Mutational analysis of a nanobody designed against a DUF4242 domain-containing protein

The target was a DUF4242 domain-containing protein from Chloroflexota, and the sequence used may represent a single domain of it. The binder was a 121-residue nanobody (VHH). All structures and binding effects described here were computed, and none was measured.

Target sequence: MPRFIAVHTLPYTEAQFMEMLKQPMPKPPRGVAWKQTYCSFADHKFFCEWESPDKEAIEQTFKAMNMPFEAIHPVRLFDVAKKKLEK

Starting nanobody: QVQLQESGGGLVQAGGSLRLSCAASGRSFVILRMGWYRQAPGKERELVATIYFWGQEEYADSVRGRFTIARDNAKNTVYLQMNSLNPEDTAVYYCNARIVPEGDDKAEDYWGQGTQVTVSS

Here is the predicted structure of the unmutated complex.
């Protein structure tokens, strides 16, 4: 499954972020999944890892969730310890 | 601090339509959910429709298919489109929002003043 990093500038505090996560989410489209996020609350930056068949499916998901974004990048993970570029 | 301003109520004949609006204003905040409750004379306040942060919508069974909730996040505003109104929809409609203000670690409920909707037969 292709992996993507979405980049957001968002004004959320940690408390606001945690409360919004408690809210019910619509079921994502088939094959689209939010995996994890690196949160920089101090810099108002969020880097969200997604699995998805393509970028457009993520964009439509963000539109439905009213989630602005700066960019969505297809990525692969390089594991430094193993010297391996993961699929 | 956070204020909710409702508009759009009024008198309408059965079968007609109305559109309610509720705008949230104040310092920086996050709206966790926003929507509408209603209260008819002698009855308890009941949920009509709510839209949650991530876009999920919830409707009372009595309005499903006739009412549509929508939002404009740039304006922190929700709308309730009420179609095929009948006299049983007559009530005071209250905007409700659950909000986390900036600088606060707790969500709180906020209520509007209410707007009267009257459906004549």
């Amino acid at each position: 499954m292709p992996r993507f990093i979405a980049v957001h500038t968002l004004p959320y505090t940690e408390a606001q972020f945690m409360e919004m996560l408690k809210q019910p989410m619509p079921k994502p489209p088939r094959g689209v999944a939010w995996k994890q996020t690196y949160c920089s609350f101090a810099d108002h930056k969020f880097f969200c890892e997604w699995e998805s068949p393509d970028k457009e499916a993520i964009e439509q998901t963000f539109k439905a969730m009213n989630m602005p974004f700066e960019a969505i990048h297809p990525v692969r993970l390089f594991d430094v310890a193993k010297k391996k570029l993961e699929k | 601090q956070v204020q909710l301003q409702e508009s759009g109520g009024g008198l309408v004949q059965a079968g007609g339509s109305l559109r309610l609006s509720c705008a949230a204003s104040g310092r920086s905040f996050v709206i966790l959910r926003m929507g509408w409750y209603r209260q008819a004379p002698g009855k308890e306040r009941e949920l009509v429709a709510t839209i949650y942060f991530w876009g999920q919508e919830e409707y009372a069974d009595s309005v499903r298919g006739r009412f549509t909730i929508a939002r404009d996040n740039a304006k922190n505003t929700v709308y309730l489109q009420m179609n095929s109104l009948n006299p049983e929809d007559t009530a005071v409609y209250y905007c409700n929002a659950r909000i986390v203000p900036e600088g606060d670690d707790k969500a709180e409920d906020y209520w509007g003043q209410g707007t009267q909707v009257t459906v004549s037969s």

Residues were numbered sequentially along each chain, without an antibody numbering scheme. The site on the target comprised helical residues A15, Q16, E19, M20, A64 and M65, and loop residues Y12, T13, Q23, P24, M25, P26, N66 and M67. Mutations always refer to the nanobody. Each mutant was built from and compared with the parent, the best design up to that point.

Mutant 1. V30N in CDR1 with F53Q in CDR2 was strongly disfavored by the calculation. In the parent, V30 lay against target Y12 and Q16, and F53 against target Y12, M20, Q23 and M67. The mutant yielded no reliable bound structure. Placing amides against this largely nonpolar patch probably cost hydrophobic packing, although the two mutations could not be separated.

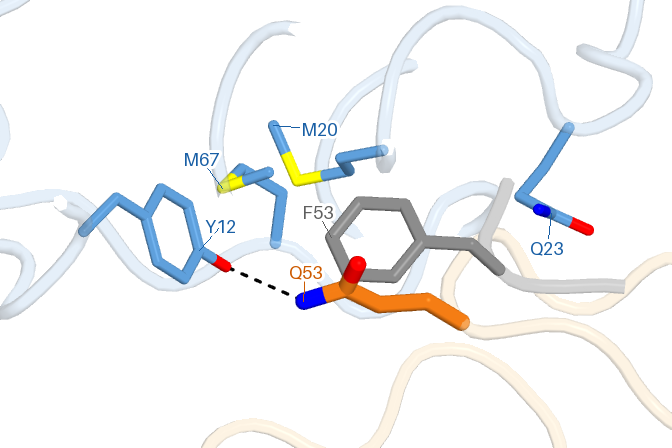
F53Q beside target Y12, M20, Q23 and M67, with the old side chain in gray, the new one in orange and target residues in blue. Each close-up shows one of several predicted models, with close polar atoms joined by dashes; the text follows the consensus of the predictions, so the two can differ.

Mutant 2. With F53S and the CDR3 mutation D104F, the modelled interface deteriorated severely, and the nanobody could not be placed with confidence. D104 had only grazed target A15, whereas F53 had covered part of the methionine-rich patch. Replacing its ring with a small, polar serine was the likelier cause.

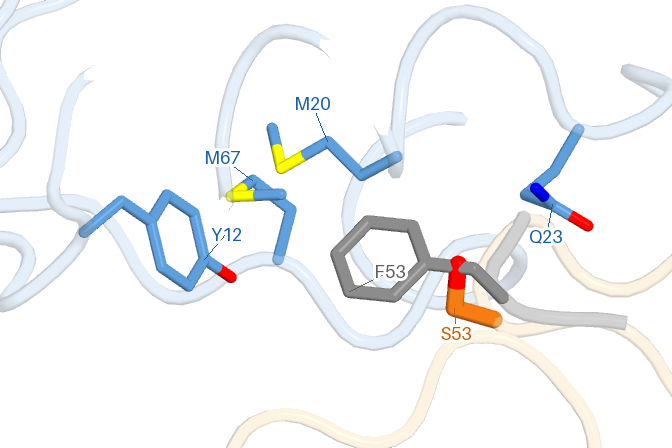
F53S near target Y12, M20, Q23 and M67, with the mutant superposed on the parent's pose.

Mutant 3. Q56N in CDR2 with A107P in CDR3 gave a predicted gain, and this mutant became the parent. Q56 had rested on target P24, M25 and P26. The shorter N56 still touched both prolines and formed hydrogen bonds to the backbone of P24 and M25. P107 packed against target E19, which alanine had scarcely reached, and its ring may also have stiffened the loop. Either mutation could have supplied the gain.

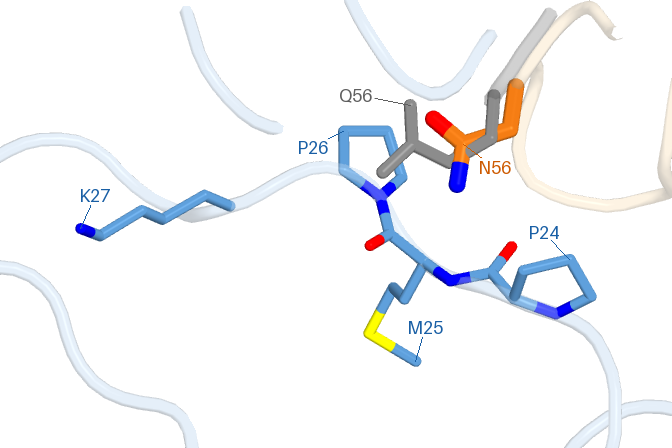
Q56N beside target P24, M25, P26 and K27.

Mutant 4. F53T with the CDR3 mutation V100D produced a large predicted loss. T53 kept target M20 and Q23 but lost Y12 and M67. D100 retained the hydrogen bond from its backbone to target Q16 but no longer packed on target E19, whose carboxylate may have repelled it. Both mutations made a nonpolar contact more polar, and a new contact between binder V30 and target M20 did not compensate.

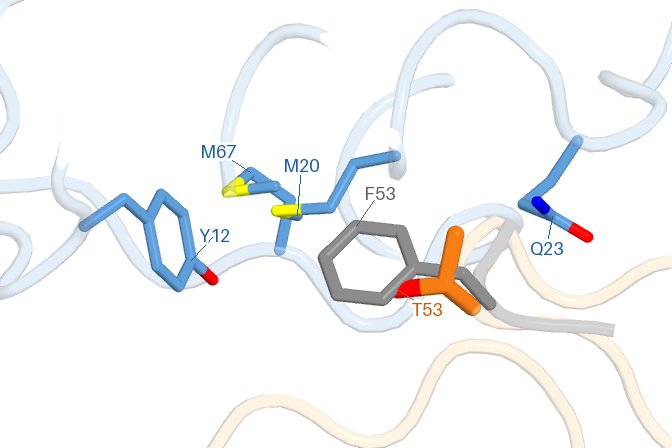
F53T with target Y12, M20, Q23 and M67.

Mutant 5. The combination of Y52E in CDR2 and D104I was inferior by the score. E52 still touched target P24, as tyrosine had, while I104 lost the marginal contact with target A15. Nearby, binder F53 lost contact with target Q23, and binder N56 its packing on P24. A carboxylate is a poorer partner for proline than an aromatic ring and may have unsettled CDR2.

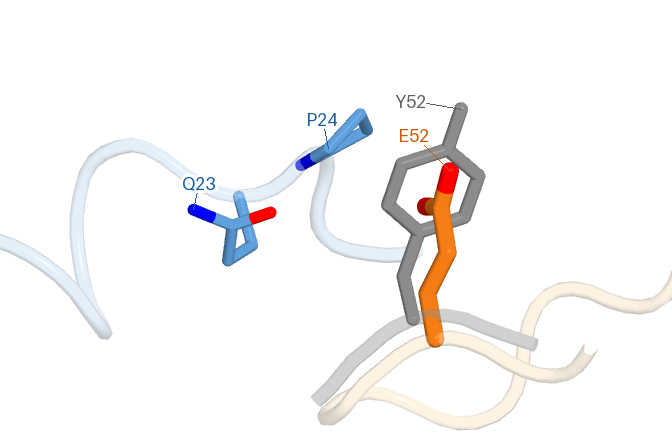
Y52E beside target Q23 and P24.

Mutant 6. N56Y alone was predicted to be neutral, and N56 was retained. Tyrosine packed only on target P24, giving up P26 and the hydrogen bonds to the target backbone. Those bonds therefore appeared dispensable, perhaps because contact between the aromatic ring and proline offset their loss.

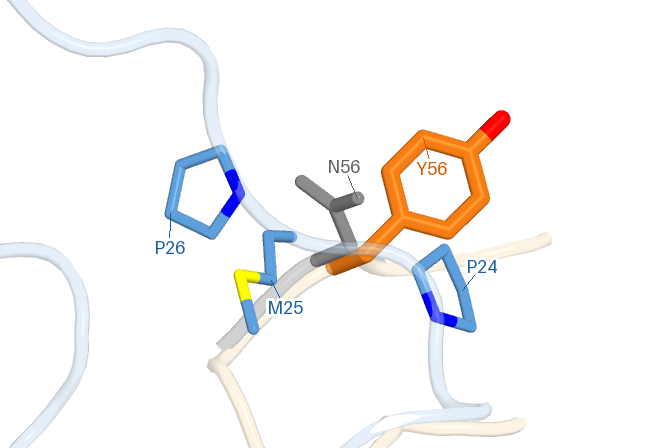
N56Y with target P24, M25 and P26.

Mutant 7. W54V and N56F, both in CDR2, were together predicted to be highly deleterious, and no dependable complex emerged. W54 had donated a hydrogen bond to the backbone of target M20 and packed against M20, Q23, M25, M65 and M67. Valine has neither the indole NH nor the surface to do this. Since an aromatic residue had been tolerated at position 56, W54V was the more probable cause.

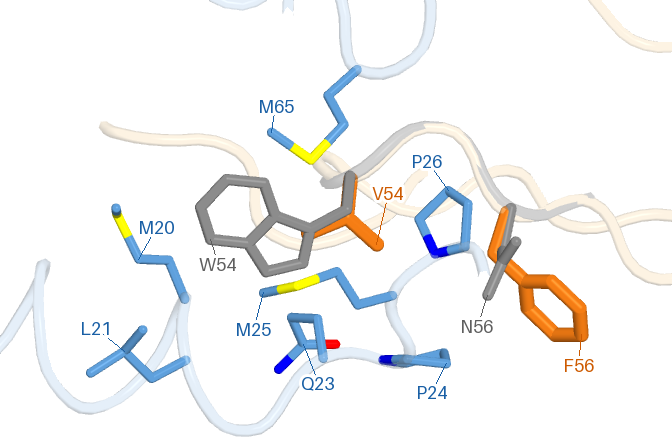
W54V and N56F near target M20, Q23, P24, M25, P26 and M65, with the mutant overlaid on the parent's pose.

Mutant 8. V100I improved the modelled interface and was carried forward. Isoleucine preserved the backbone hydrogen bond to target Q16 and the packing on Q16 and E19, and additionally reached target A15. As this was a single mutation, the gain belonged to position 100, where one more carbon apparently fitted the helix surface more closely.

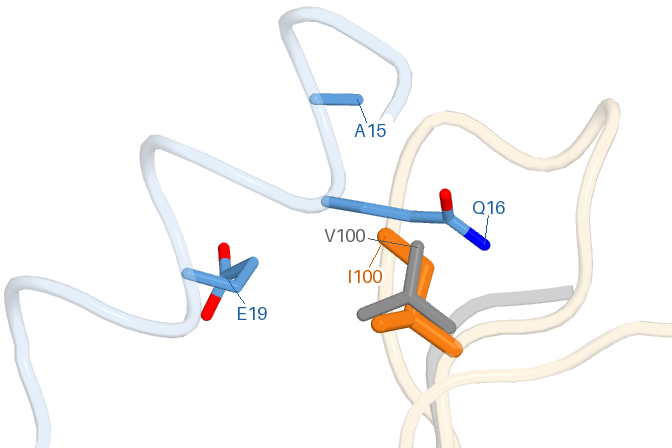
V100I against target A15, Q16 and E19.

Mutant 9. F29Q in CDR1 left the score essentially unchanged and was not adopted. F29 had only brushed target Q16, and glutamine made no persistent contact, consistent with a peripheral position. In CDR3, D105 gained contact with target A15, while I100 lost both that contact and its hydrogen bond to Q16, without evident net effect.

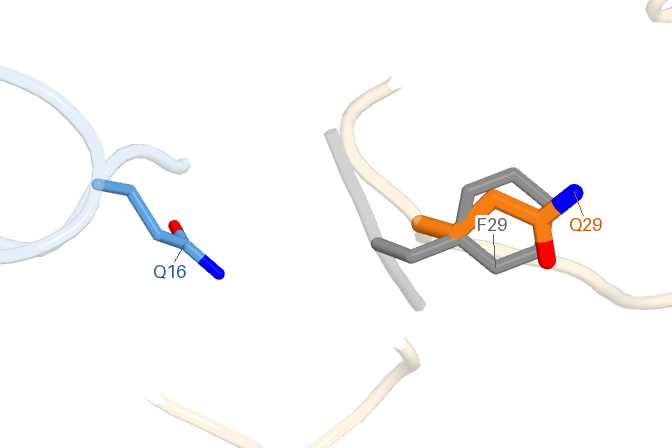
F29Q near target Q16.

Mutant 10. F29N with P107H was disfavored by the calculation. N29 made no lasting contact, and H107 hardly reached target E19, on which proline had packed. I100 and D105 changed contacts as in mutant 9. New hydrogen bonds, from framework N73 to target N66 and from the D104 backbone to target Q16, did not rescue the design. Because position 29 had tolerated an amide, losing the proline was the more plausible explanation.

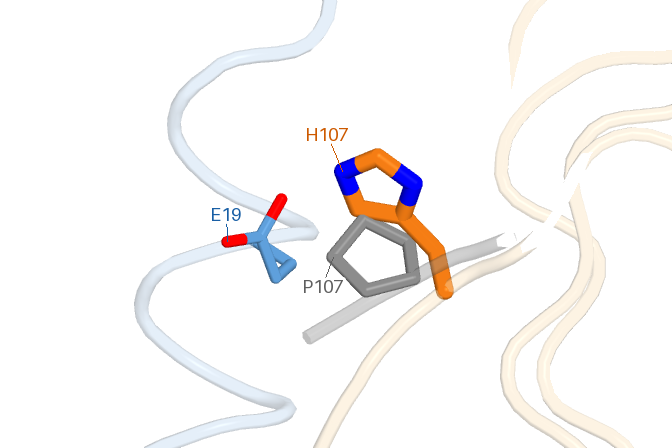
P107H beside target E19.

Mutant 11. For F53M with I100Y, the calculation indicated a loss. M53 kept target M20 and Q23 but not M67, while Y100 reproduced the contacts of isoleucine with target A15, Q16 and E19, including the backbone hydrogen bond. These small differences did not clearly explain the outcome. The flexibility of methionine or the bulk of tyrosine may have contributed.

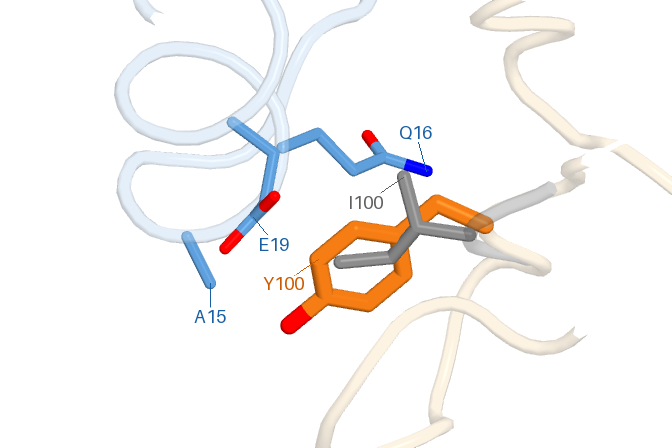
I100Y against target A15, Q16 and E19.

Mutant 12. P101G in CDR3 was neither favored nor disfavored, and the parent was kept. Both residues made only glancing contact with target Q16. Glycine allows much more backbone freedom, so the rigidity of this particular proline seemed to matter little.

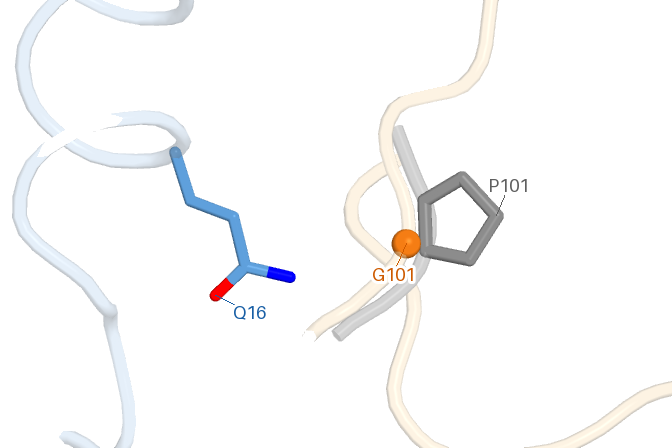
P101G near target Q16.

Mutant 13. E108N, also in CDR3, was predicted to be neutral and was not retained. Neither residue made sustained contact with the target, which probably explained why removing the negative charge had no apparent effect.

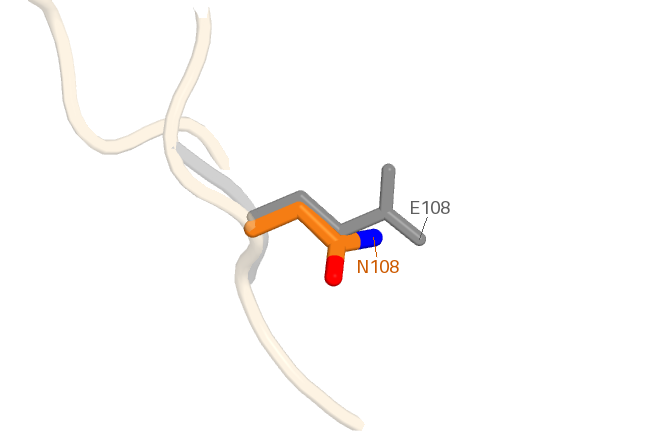
E108N, with no target residue near enough to be drawn.

Mutant 14. L32H in CDR1 with N56W was far inferior by the score, and its binding mode could not be established. L32 had packed against target E19, M20 and Q23, while N56 had lain along target P24, M25 and P26 with a hydrogen bond to the M25 backbone. A polar imidazole may have fitted poorly in place of leucine, though crowding by tryptophan could not be excluded.

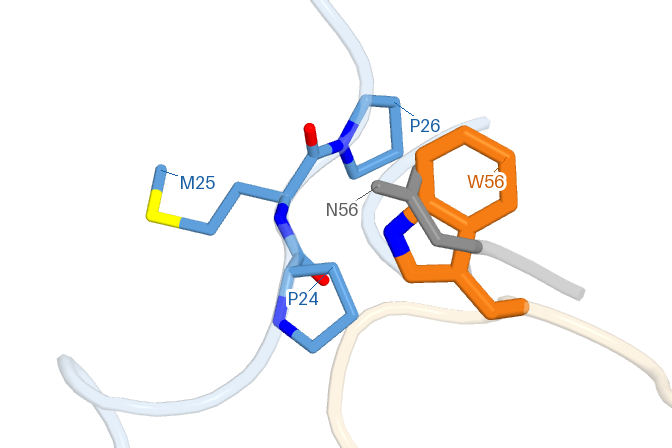
N56W beside target P24, M25 and P26.

Mutant 15. Pairing L32H with W54M led to a large predicted loss, again without a credible bound structure. In addition to replacing the leucine, this removed the indole that spanned target M20, Q23, P24, M25, M65 and M67. Methionine is hydrophobic but narrower, and its side chain cannot donate the hydrogen bond to the M20 backbone. Either mutation might have sufficed.

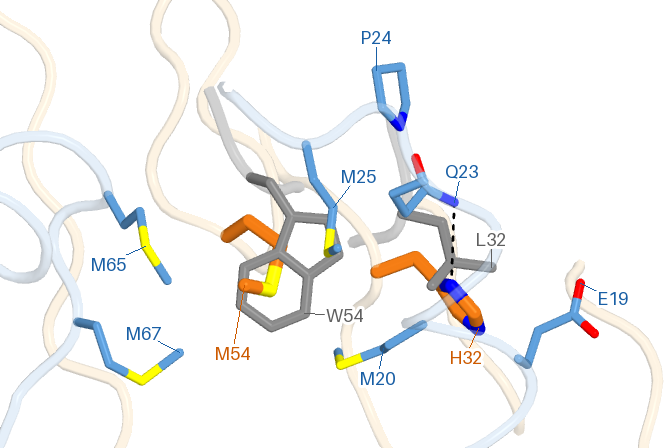
W54M and L32H with target E19, M20, Q23, P24, M25, M65 and M67.

Mutant 16. When L32H was combined with E102N in CDR3, the modelled interface deteriorated sharply. H32 kept the contacts of leucine, added target Q16, and formed hydrogen bonds to the backbone of Q16 and M20. N102 formed a hydrogen bond to target Q16, where glutamate had only skimmed T13 and Q16. The contacts thus did not account for the loss. Every mutant containing L32H fared much worse, suggesting a cost for burying histidine here, although it was never tested alone.

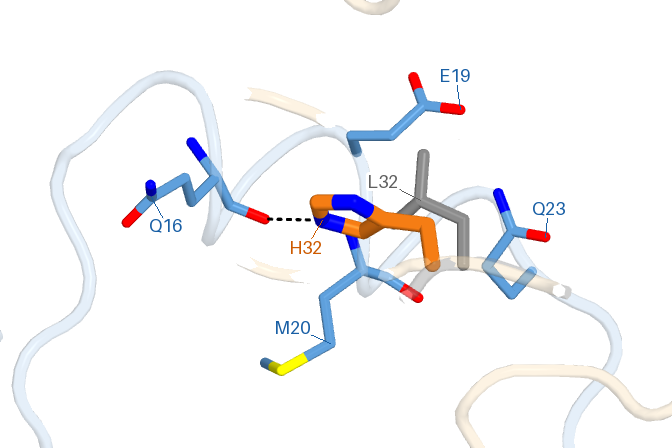
L32H with target Q16, E19, M20 and Q23.

Mutant 17. F29S with Y52L was predicted to be deleterious. S29 remained marginal to target Q16, and L52 still touched target P24. However, binder N56 lost its packing on target P24 and P26, while binder W54 gained a hydrogen bond to the backbone of target Q23. Both replacements of Y52 coincided with lost packing at N56, so the ring may have helped to position CDR2.

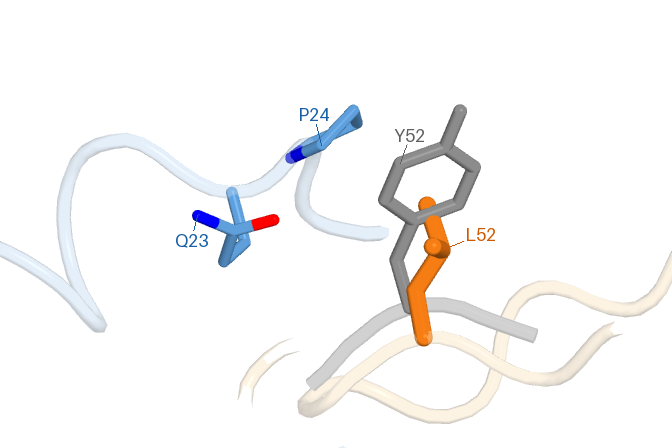
Y52L beside target Q23 and P24.

Mutant 18. F53I with N56I was favored by the calculation and replaced the parent. I53 packed on target M20 and Q23 but gave up M67. I56 kept target P24, M25 and P26 without the hydrogen bond to the M25 backbone. No new contact explained the gain, which could not be assigned to either mutation. Isoleucine may have suited the proline and methionine surface better than an amide at 56, while remaining hydrophobic enough at 53.

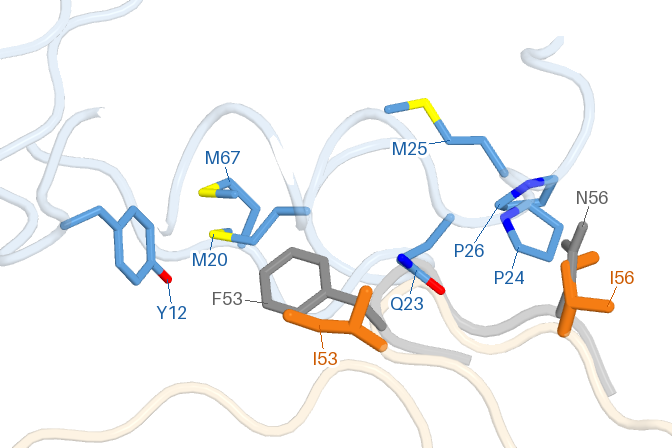
F53I and N56I with target Y12, M20, Q23, P24, M25, P26 and M67.

Mutant 18 was the best design overall. It differed from the starting nanobody by F53I, Q56I, V100I and A107P, was far superior to it by the score, and had a confidently predicted interface.

Final nanobody: QVQLQESGGGLVQAGGSLRLSCAASGRSFVILRMGWYRQAPGKERELVATIYIWGIEEYADSVRGRFTIARDNAKNTVYLQMNSLNPEDTAVYYCNARIIPEGDDKPEDYWGQGTQVTVSS

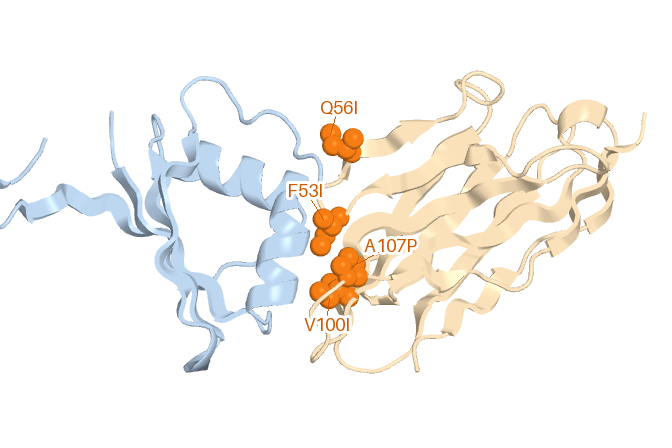
The final complex, with the target in pale blue, the nanobody in pale orange and side chains that differ from the start as orange spheres.

Taken together, the predictions favored close nonpolar packing on this target, though most mutations were paired and their individual roles were inferred. At the center, they favored binder W54, reaching across the target methionines and bonding to the M20 backbone, and binder L32 against target E19, M20 and Q23. Binder V30 and I53 covered the adjoining surface around target M20. Along the target P24 to P26 loop, the preferred residues were tyrosine at binder position 52 and isoleucine at 56, although 56 also accepted asparagine and tyrosine. On the target helix bearing A15, Q16 and E19, isoleucine at binder position 100 had the clearest support, with P107 also packing on E19. Binder positions 29, 101 and 108 appeared permissive.

The calculations argued against replacing W54 or Y52, and against histidine at 32 or 107, polar residues at 30 or 53, and aspartate or tyrosine at 100. Additional hydrogen bonds did not by themselves signal a predicted gain, and well-fitted hydrophobic side chains were the better guide.